The target is the protein-export protein SecB from a Rhodospirillaceae bacterium.

Target sequence: MNSSENKLEYSIGVRNQYLKDISFENPQAPEIFTKNIKPEVDISVDIKANIKNGNTYEVILYLKVIYQFESKIIFMIETEYGGVFDLSKIEKKDLEFVTLVECPKILFPYLRQIVSNLTSYGGYPSVLIEPIDFNSIFKQHKNKQ

Starting minibinder sequence: RRKSRFDEEVEKMDEKVKKNPKNAKKLKLDPSKLGLNALDLEATFFKDDDDDDEYYLSIRMRI

Every structure and binding outcome described here is a computed prediction, and none has been measured.

The first candidate makes the substitution E9->M in the binder's helix, where the glutamate rests against target Y62. Predicted affinity rises. M9 keeps that contact and also reaches target D46 and K48, while binder E54 forms a salt bridge with K48. An uncharged, flexible side chain probably sits more comfortably than an acid between an aromatic ring and an aspartate. This candidate becomes the parent, the design on which further substitutions are made.

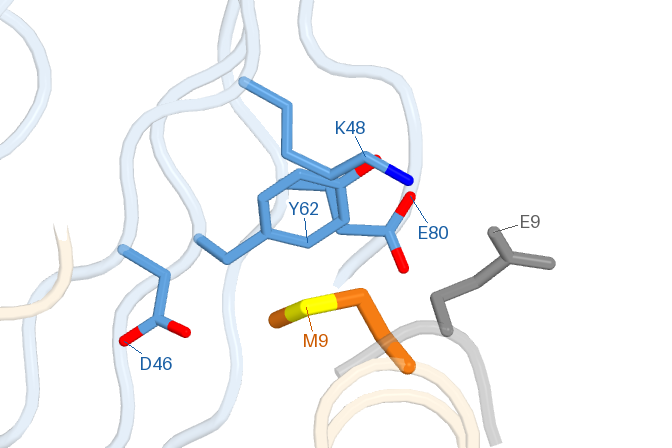
E9->M near target D46, K48, Y62 and E80, with the old side chain gray, the new one orange and target residues blue. Dashes in these pictures mark polar contacts in a single prediction; the text goes by what most predictions agree on, which may be fewer bonds.

R5->Y, Y55->L and I59->M come together next. Helical R5 forms salt bridges with target D21 and E80. In the binder's third strand, Y55 lies against target A49, Y57, L95, E96, T99 and L100, and I59 against I132, F134 and I137. The predicted effect is strongly negative. Both salt bridges disappear, L55 packs only on E96 and L100, and M59 trades I132 for V45. Any of these could contribute.

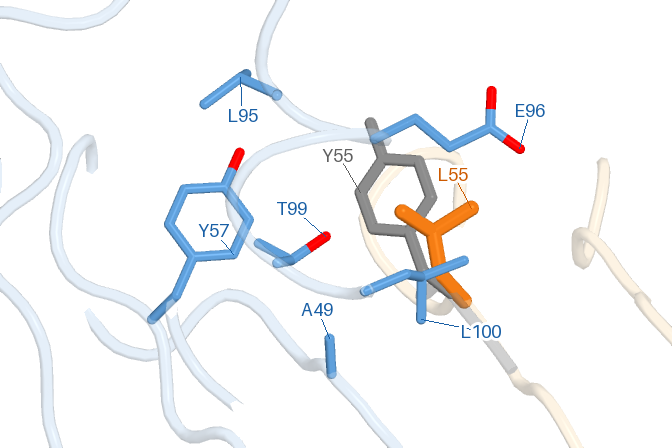
Y55->L with target A49, Y57, L95, E96, T99 and L100.

Y55->K alone replaces the ring that spans target A49, Y57 and the helix from L95 to L100. The candidate is predicted to bind more weakly. Lysine keeps the backbone hydrogen bond to A49 but packs only against E96 and L100, which suggests that a slender, charged chain cannot cover this broad, largely nonpolar patch.

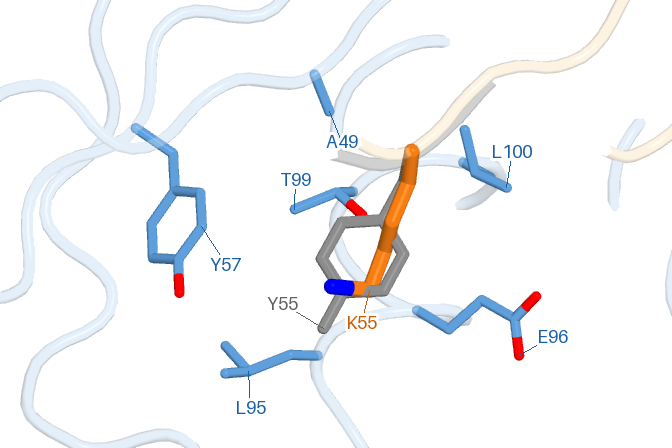
Y55->K with target A49, Y57 and the helix residues from L95 to L100.

In the binder's second strand, F45->S changes a residue nestled among target L100, I137, F138 and H141. Predicted affinity falls sharply. Serine only grazes H141 and K142, so the likely cost is a hydrophobic pocket left unfilled.

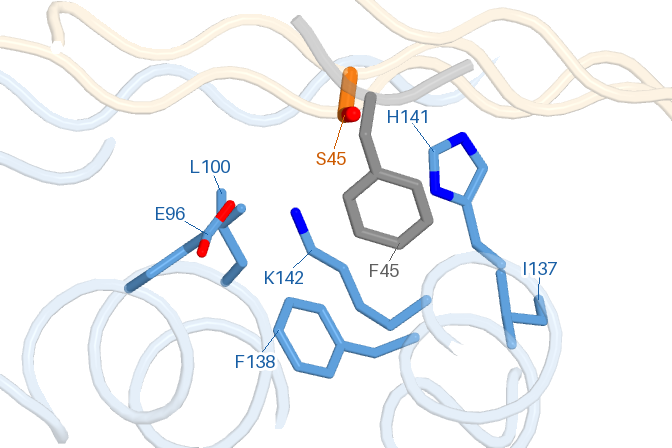
F45->S with target L100, I137, F138 and H141.

D49->K reverses the charge of a binder loop residue that has no lasting contact with the target. It is predicted to be tolerated, with essentially no change. The lysine finds no partner either, and the parent is kept.

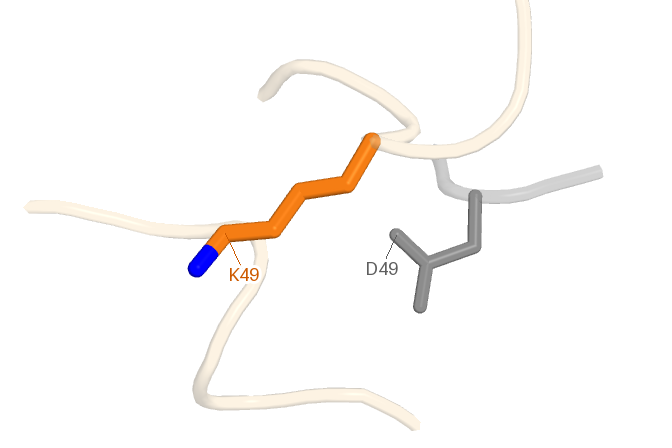
D49->K, with the old binder overlaid on the new pose and no target residue near enough to draw.

The next candidate combines K25->R, Y56->R and R62->V. K25, in the first strand, touches target H141 and K144. In the third strand, Y56 hydrogen-bonds to target D46 and lies against K48, while R62 skims V41 and D42. The set is predicted to be very damaging. R25 stays on H141 and V62 remains marginal, but R56 loses the bond to D46 and puts a positive charge beside K48. That repulsion is a plausible cause, though it is not tested alone.

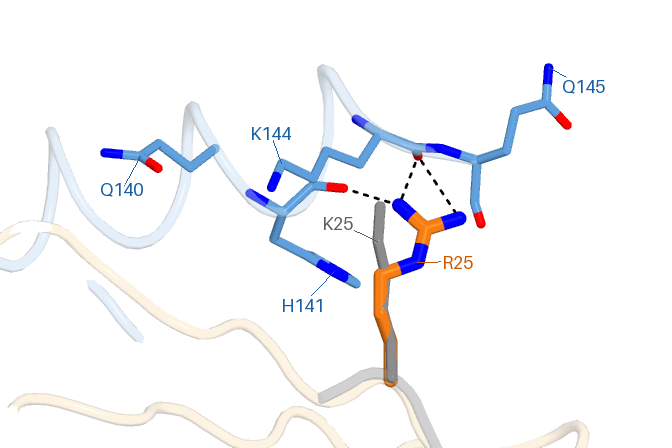
K25->R with target Q140, H141, K144 and Q145.

G35->Y, D53->K and L57->K alter two loops and the third strand. G35 brushes target E130, D53 pairs its backbone with target I51, and L57 pairs with target I47 while packing against I47 and L100. Predicted binding is far weaker. The complex cannot be modelled with confidence, so no new contacts can be read. Burying a lysine at the hydrophobic site of L57 would be costly, but the other two substitutions may share the blame.

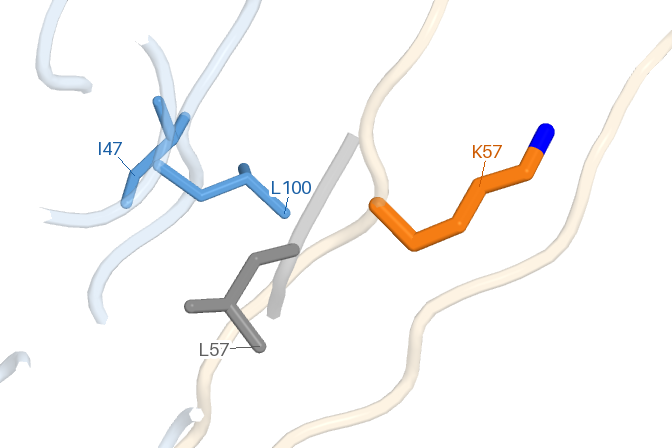
L57->K with target I47 and L100.

N37->S, D51->S and E54->D follow. Loop residue N37 hydrogen-bonds through its backbone to target E130, D51 has no regular partner, and E54, in the third strand, forms a salt bridge with target K48. Predicted affinity is about level, and the parent stays. S37 adds a hydrogen bond to E130, S51 remains free, and D54 exchanges K48 for hydrogen bonds to target N50 and I51. These gains may offset the lost salt bridge and some lost contacts at binder D53 and Y55.

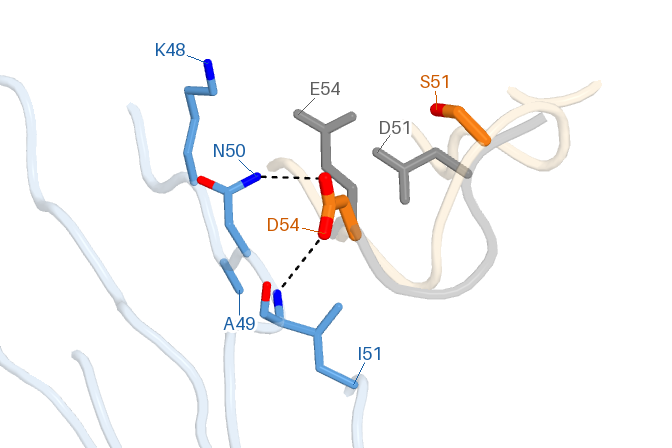
E54->D and D51->S near target K48, A49, N50 and I51.

Near the binder's N-terminus, R2->H replaces a residue with no persistent target contact. The predicted effect is neutral. Histidine also stays clear of the target, and the substitution is not carried forward.

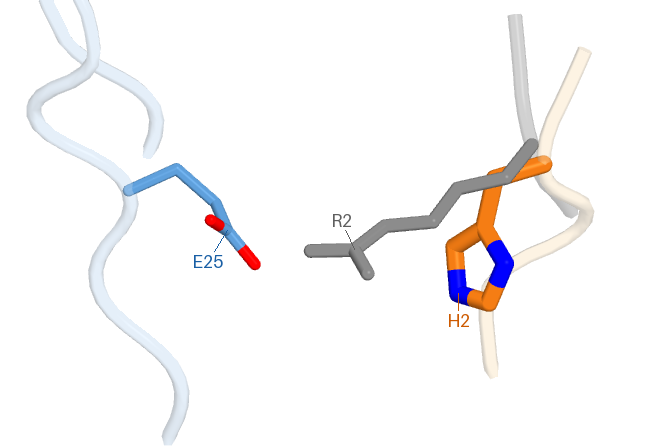
R2->H near target E25.

D53->G removes a loop side chain that leans on target I51, at a position whose backbone also pairs with I51. The substitution is predicted to be tolerated, without a gain, so the parent stands. Glycine retains the backbone hydrogen bond, suggesting that the main chain matters more here than the aspartate's packing.

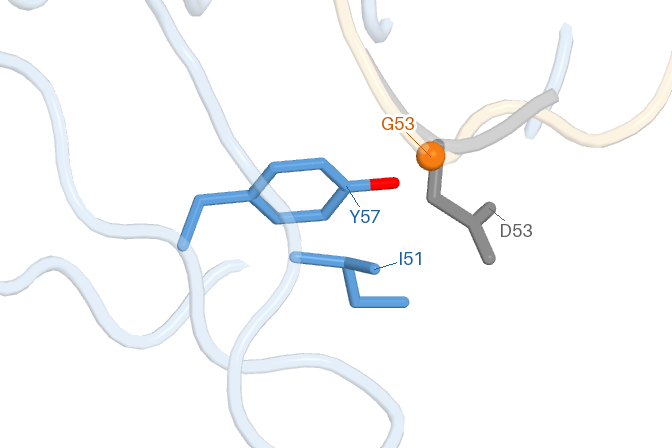
D53->G with target I51 and Y57.

M61->P falls in the third strand, where methionine pairs its backbone with target I43 and packs against I43 and I132. This candidate is predicted to bind much more weakly. Proline loses both the pairing and the packing, only skirting target D42, I43 and S44. Lacking an amide hydrogen, it probably interrupts the sheet shared by the two proteins.

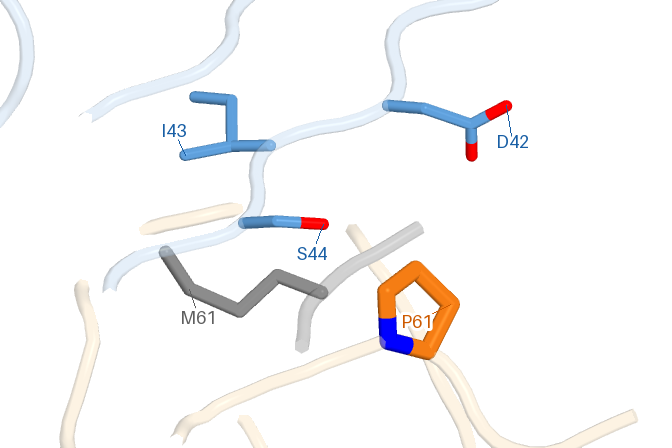
M61->P with target D42, I43 and S44, the old binder overlaid on the new pose.

Another candidate carries D52->P, R62->K and I63->V. Loop residue D52 has no stable contact in the parent, R62 lies at the fringe of target V41 and D42, and terminal I63 pairs with V41 and packs against V41 and I43. The predicted effect is positive. K62 forms a salt bridge with D42, V63 preserves the isoleucine's contacts, and binder E54 gains a hydrogen bond to target N50. P52 stays off the target but may stiffen its loop. The credit cannot be divided, and all three pass into the new parent.

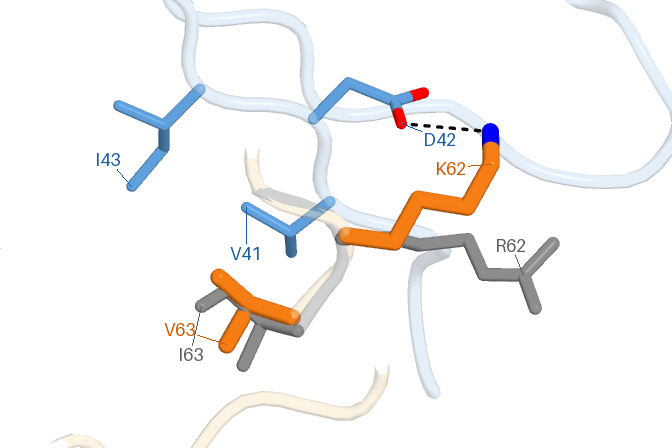
I63->V and R62->K with target V41, D42 and I43.

R1->K, F6->A and L27->F are applied to that parent. R1 forms a salt bridge with target E25, helical F6 covers target S44, Y62, L63, K64 and E78, and L27, in the first strand, touches target Q140 and H141. Predicted affinity falls. K1 loses the salt bridge, A6 makes only a backbone hydrogen bond to target E80, and F27 adds contact with K144. Removing the ring at position 6 is the likeliest cause, although it is not isolated.

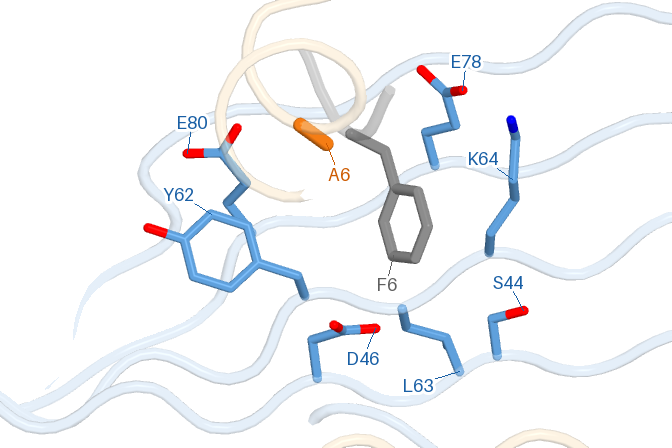
F6->A with target S44, Y62, L63, K64, E78 and E80.

E54->V replaces the glutamate that now engages both K48 and N50 on the target. It is predicted to be damaging. Valine packs against K48 but makes neither the salt bridge nor the hydrogen bond. Together with the earlier aspartate variant, this suggests a preference for an acidic group that can make polar contacts.

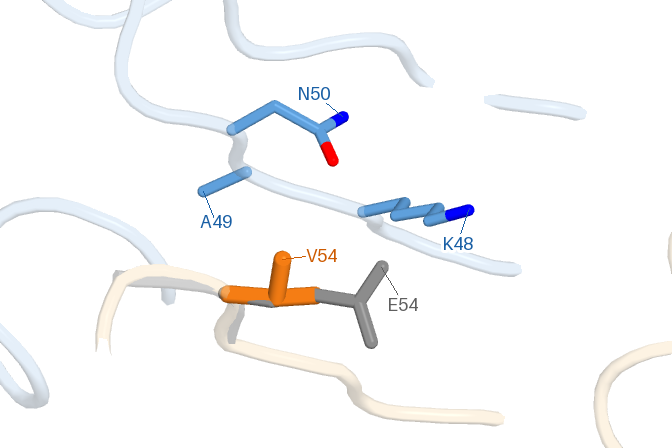
E54->V with target K48, A49 and N50.

D53->F returns to the loop position that pairs with and leans on target I51. Predicted affinity drops steeply. Phenylalanine still touches I51, but the backbone hydrogen bond is gone, as are the contacts of binder E54 with target N50 and binder Y55 with target Y57. Since glycine is tolerated, the likely problem is bulk that disturbs this end of the strand pairing.

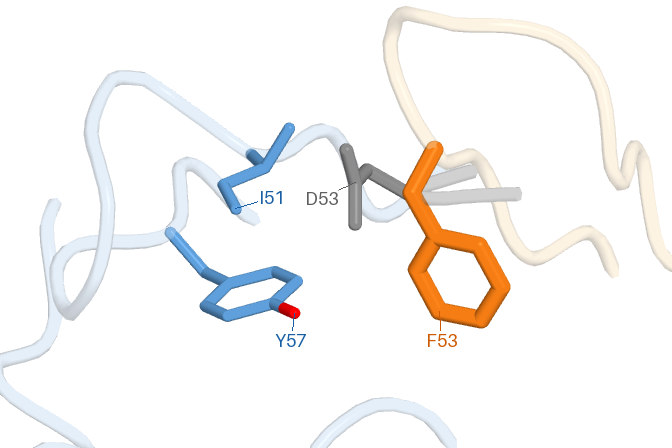
D53->F with target I51 and Y57.

Y55->K is tried on the current parent, whose tyrosine still covers target A49, Y57, L95, E96, T99 and L100. Here the predicted effect is strongly negative. Packing again shrinks to E96 and L100, and binder D53 also loses its backbone bond to target I51, which may explain the larger penalty.

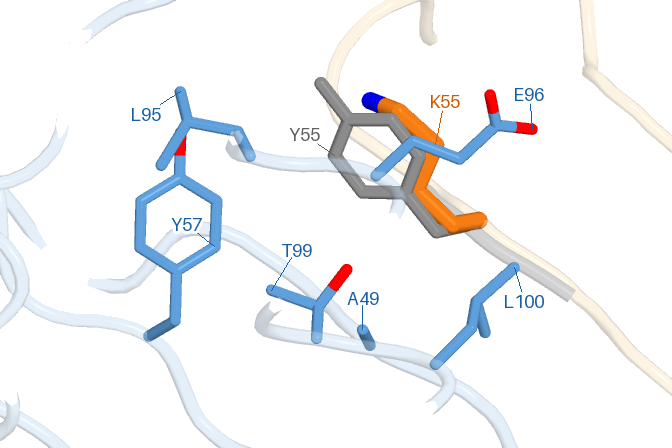
Y55->K in the current parent, with target A49, Y57, L95, E96, T99 and L100.

M9->E, Y55->F and K62->R are made together. M9 touches target D46 and Y62, Y55 occupies its broad patch, and K62 forms a salt bridge with target D42. The candidate is predicted to bind more weakly. F55 keeps all the tyrosine's contacts except target Y57, R62 keeps the salt bridge, and E9 packs on Y62 alone. Reversing the first favorable substitution could account for the decline, so the effect of losing the tyrosine hydroxyl remains uncertain.

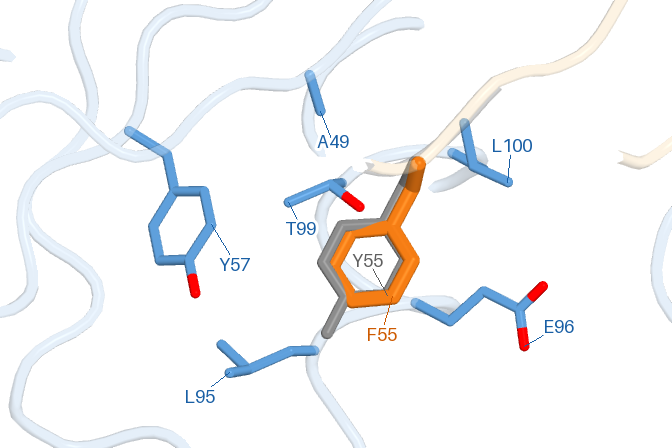
Y55->F with target A49, Y57 and the helix residues from L95 to L100.

M13->V, E54->Y and Y55->L change the helix and third strand. M13 rests on target K48, E54 bonds to K48 and N50, and Y55 reaches from A49 to the target helix bearing L100. The combination is predicted to be highly damaging. V13 loses contact, Y54 packs against K48 and N50 without the polar bonds, and L55 packs only on E96 and L100. The losses at 54 and 55 resemble those of the single substitutions, though their shares are unknown.

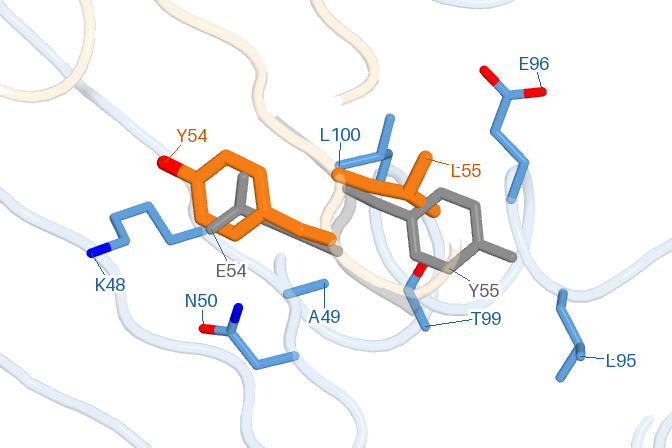
Y55->L and E54->Y with target K48, A49, N50, L95, E96, T99 and L100.

The best design overall carries E9->M, D52->P, R62->K and I63->V. It is predicted to bind far more tightly than the starting design, with a confidently modelled interface.

Final sequence: RRKSRFDEMVEKMDEKVKKNPKNAKKLKLDPSKLGLNALDLEATFFKDDDDPDEYYLSIRMKV

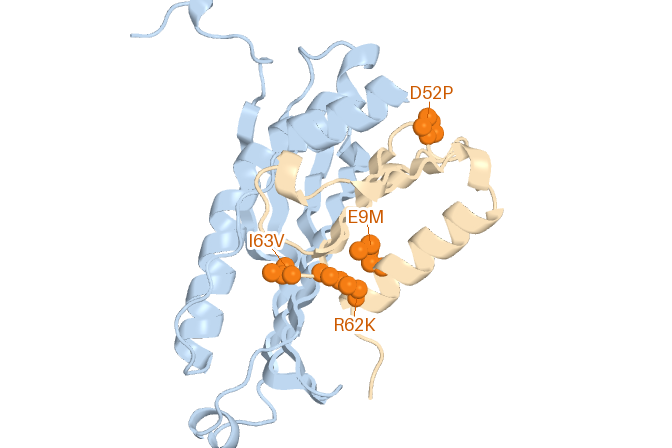
The final complex, with the target pale blue, the binder pale orange and side chains that differ from the start as orange spheres.

The predictions favor a binder that extends SecB's sheet, pairing the backbones of positions 53 to 63 with the target strand from I51 to V41. Along it, they favor a broad aromatic at 55 over target L95 to L100, with tyrosine the best supported, and hydrophobic side chains at 57, 59, 61 and 63. F45 fills the neighboring pocket of target L100, I137, F138 and H141. On the binder's helix, the favored residues are methionine at 9 and, on evidence from combined substitutions only, an aromatic at 6, both against target Y62.

Around this core, the preferred models match charges: binder R5 with target D21 and E80, E54 with K48, R60 with D46, and K62 with D42. Positions 2 and 49 appear to offer latitude. The predictions argue against proline at 61, bulk at 53, a small polar residue at 45, lysine at 55 and a nonpolar residue at 54. More tentatively, they also disfavor leucine at 55 and positive charge at 56 or 57.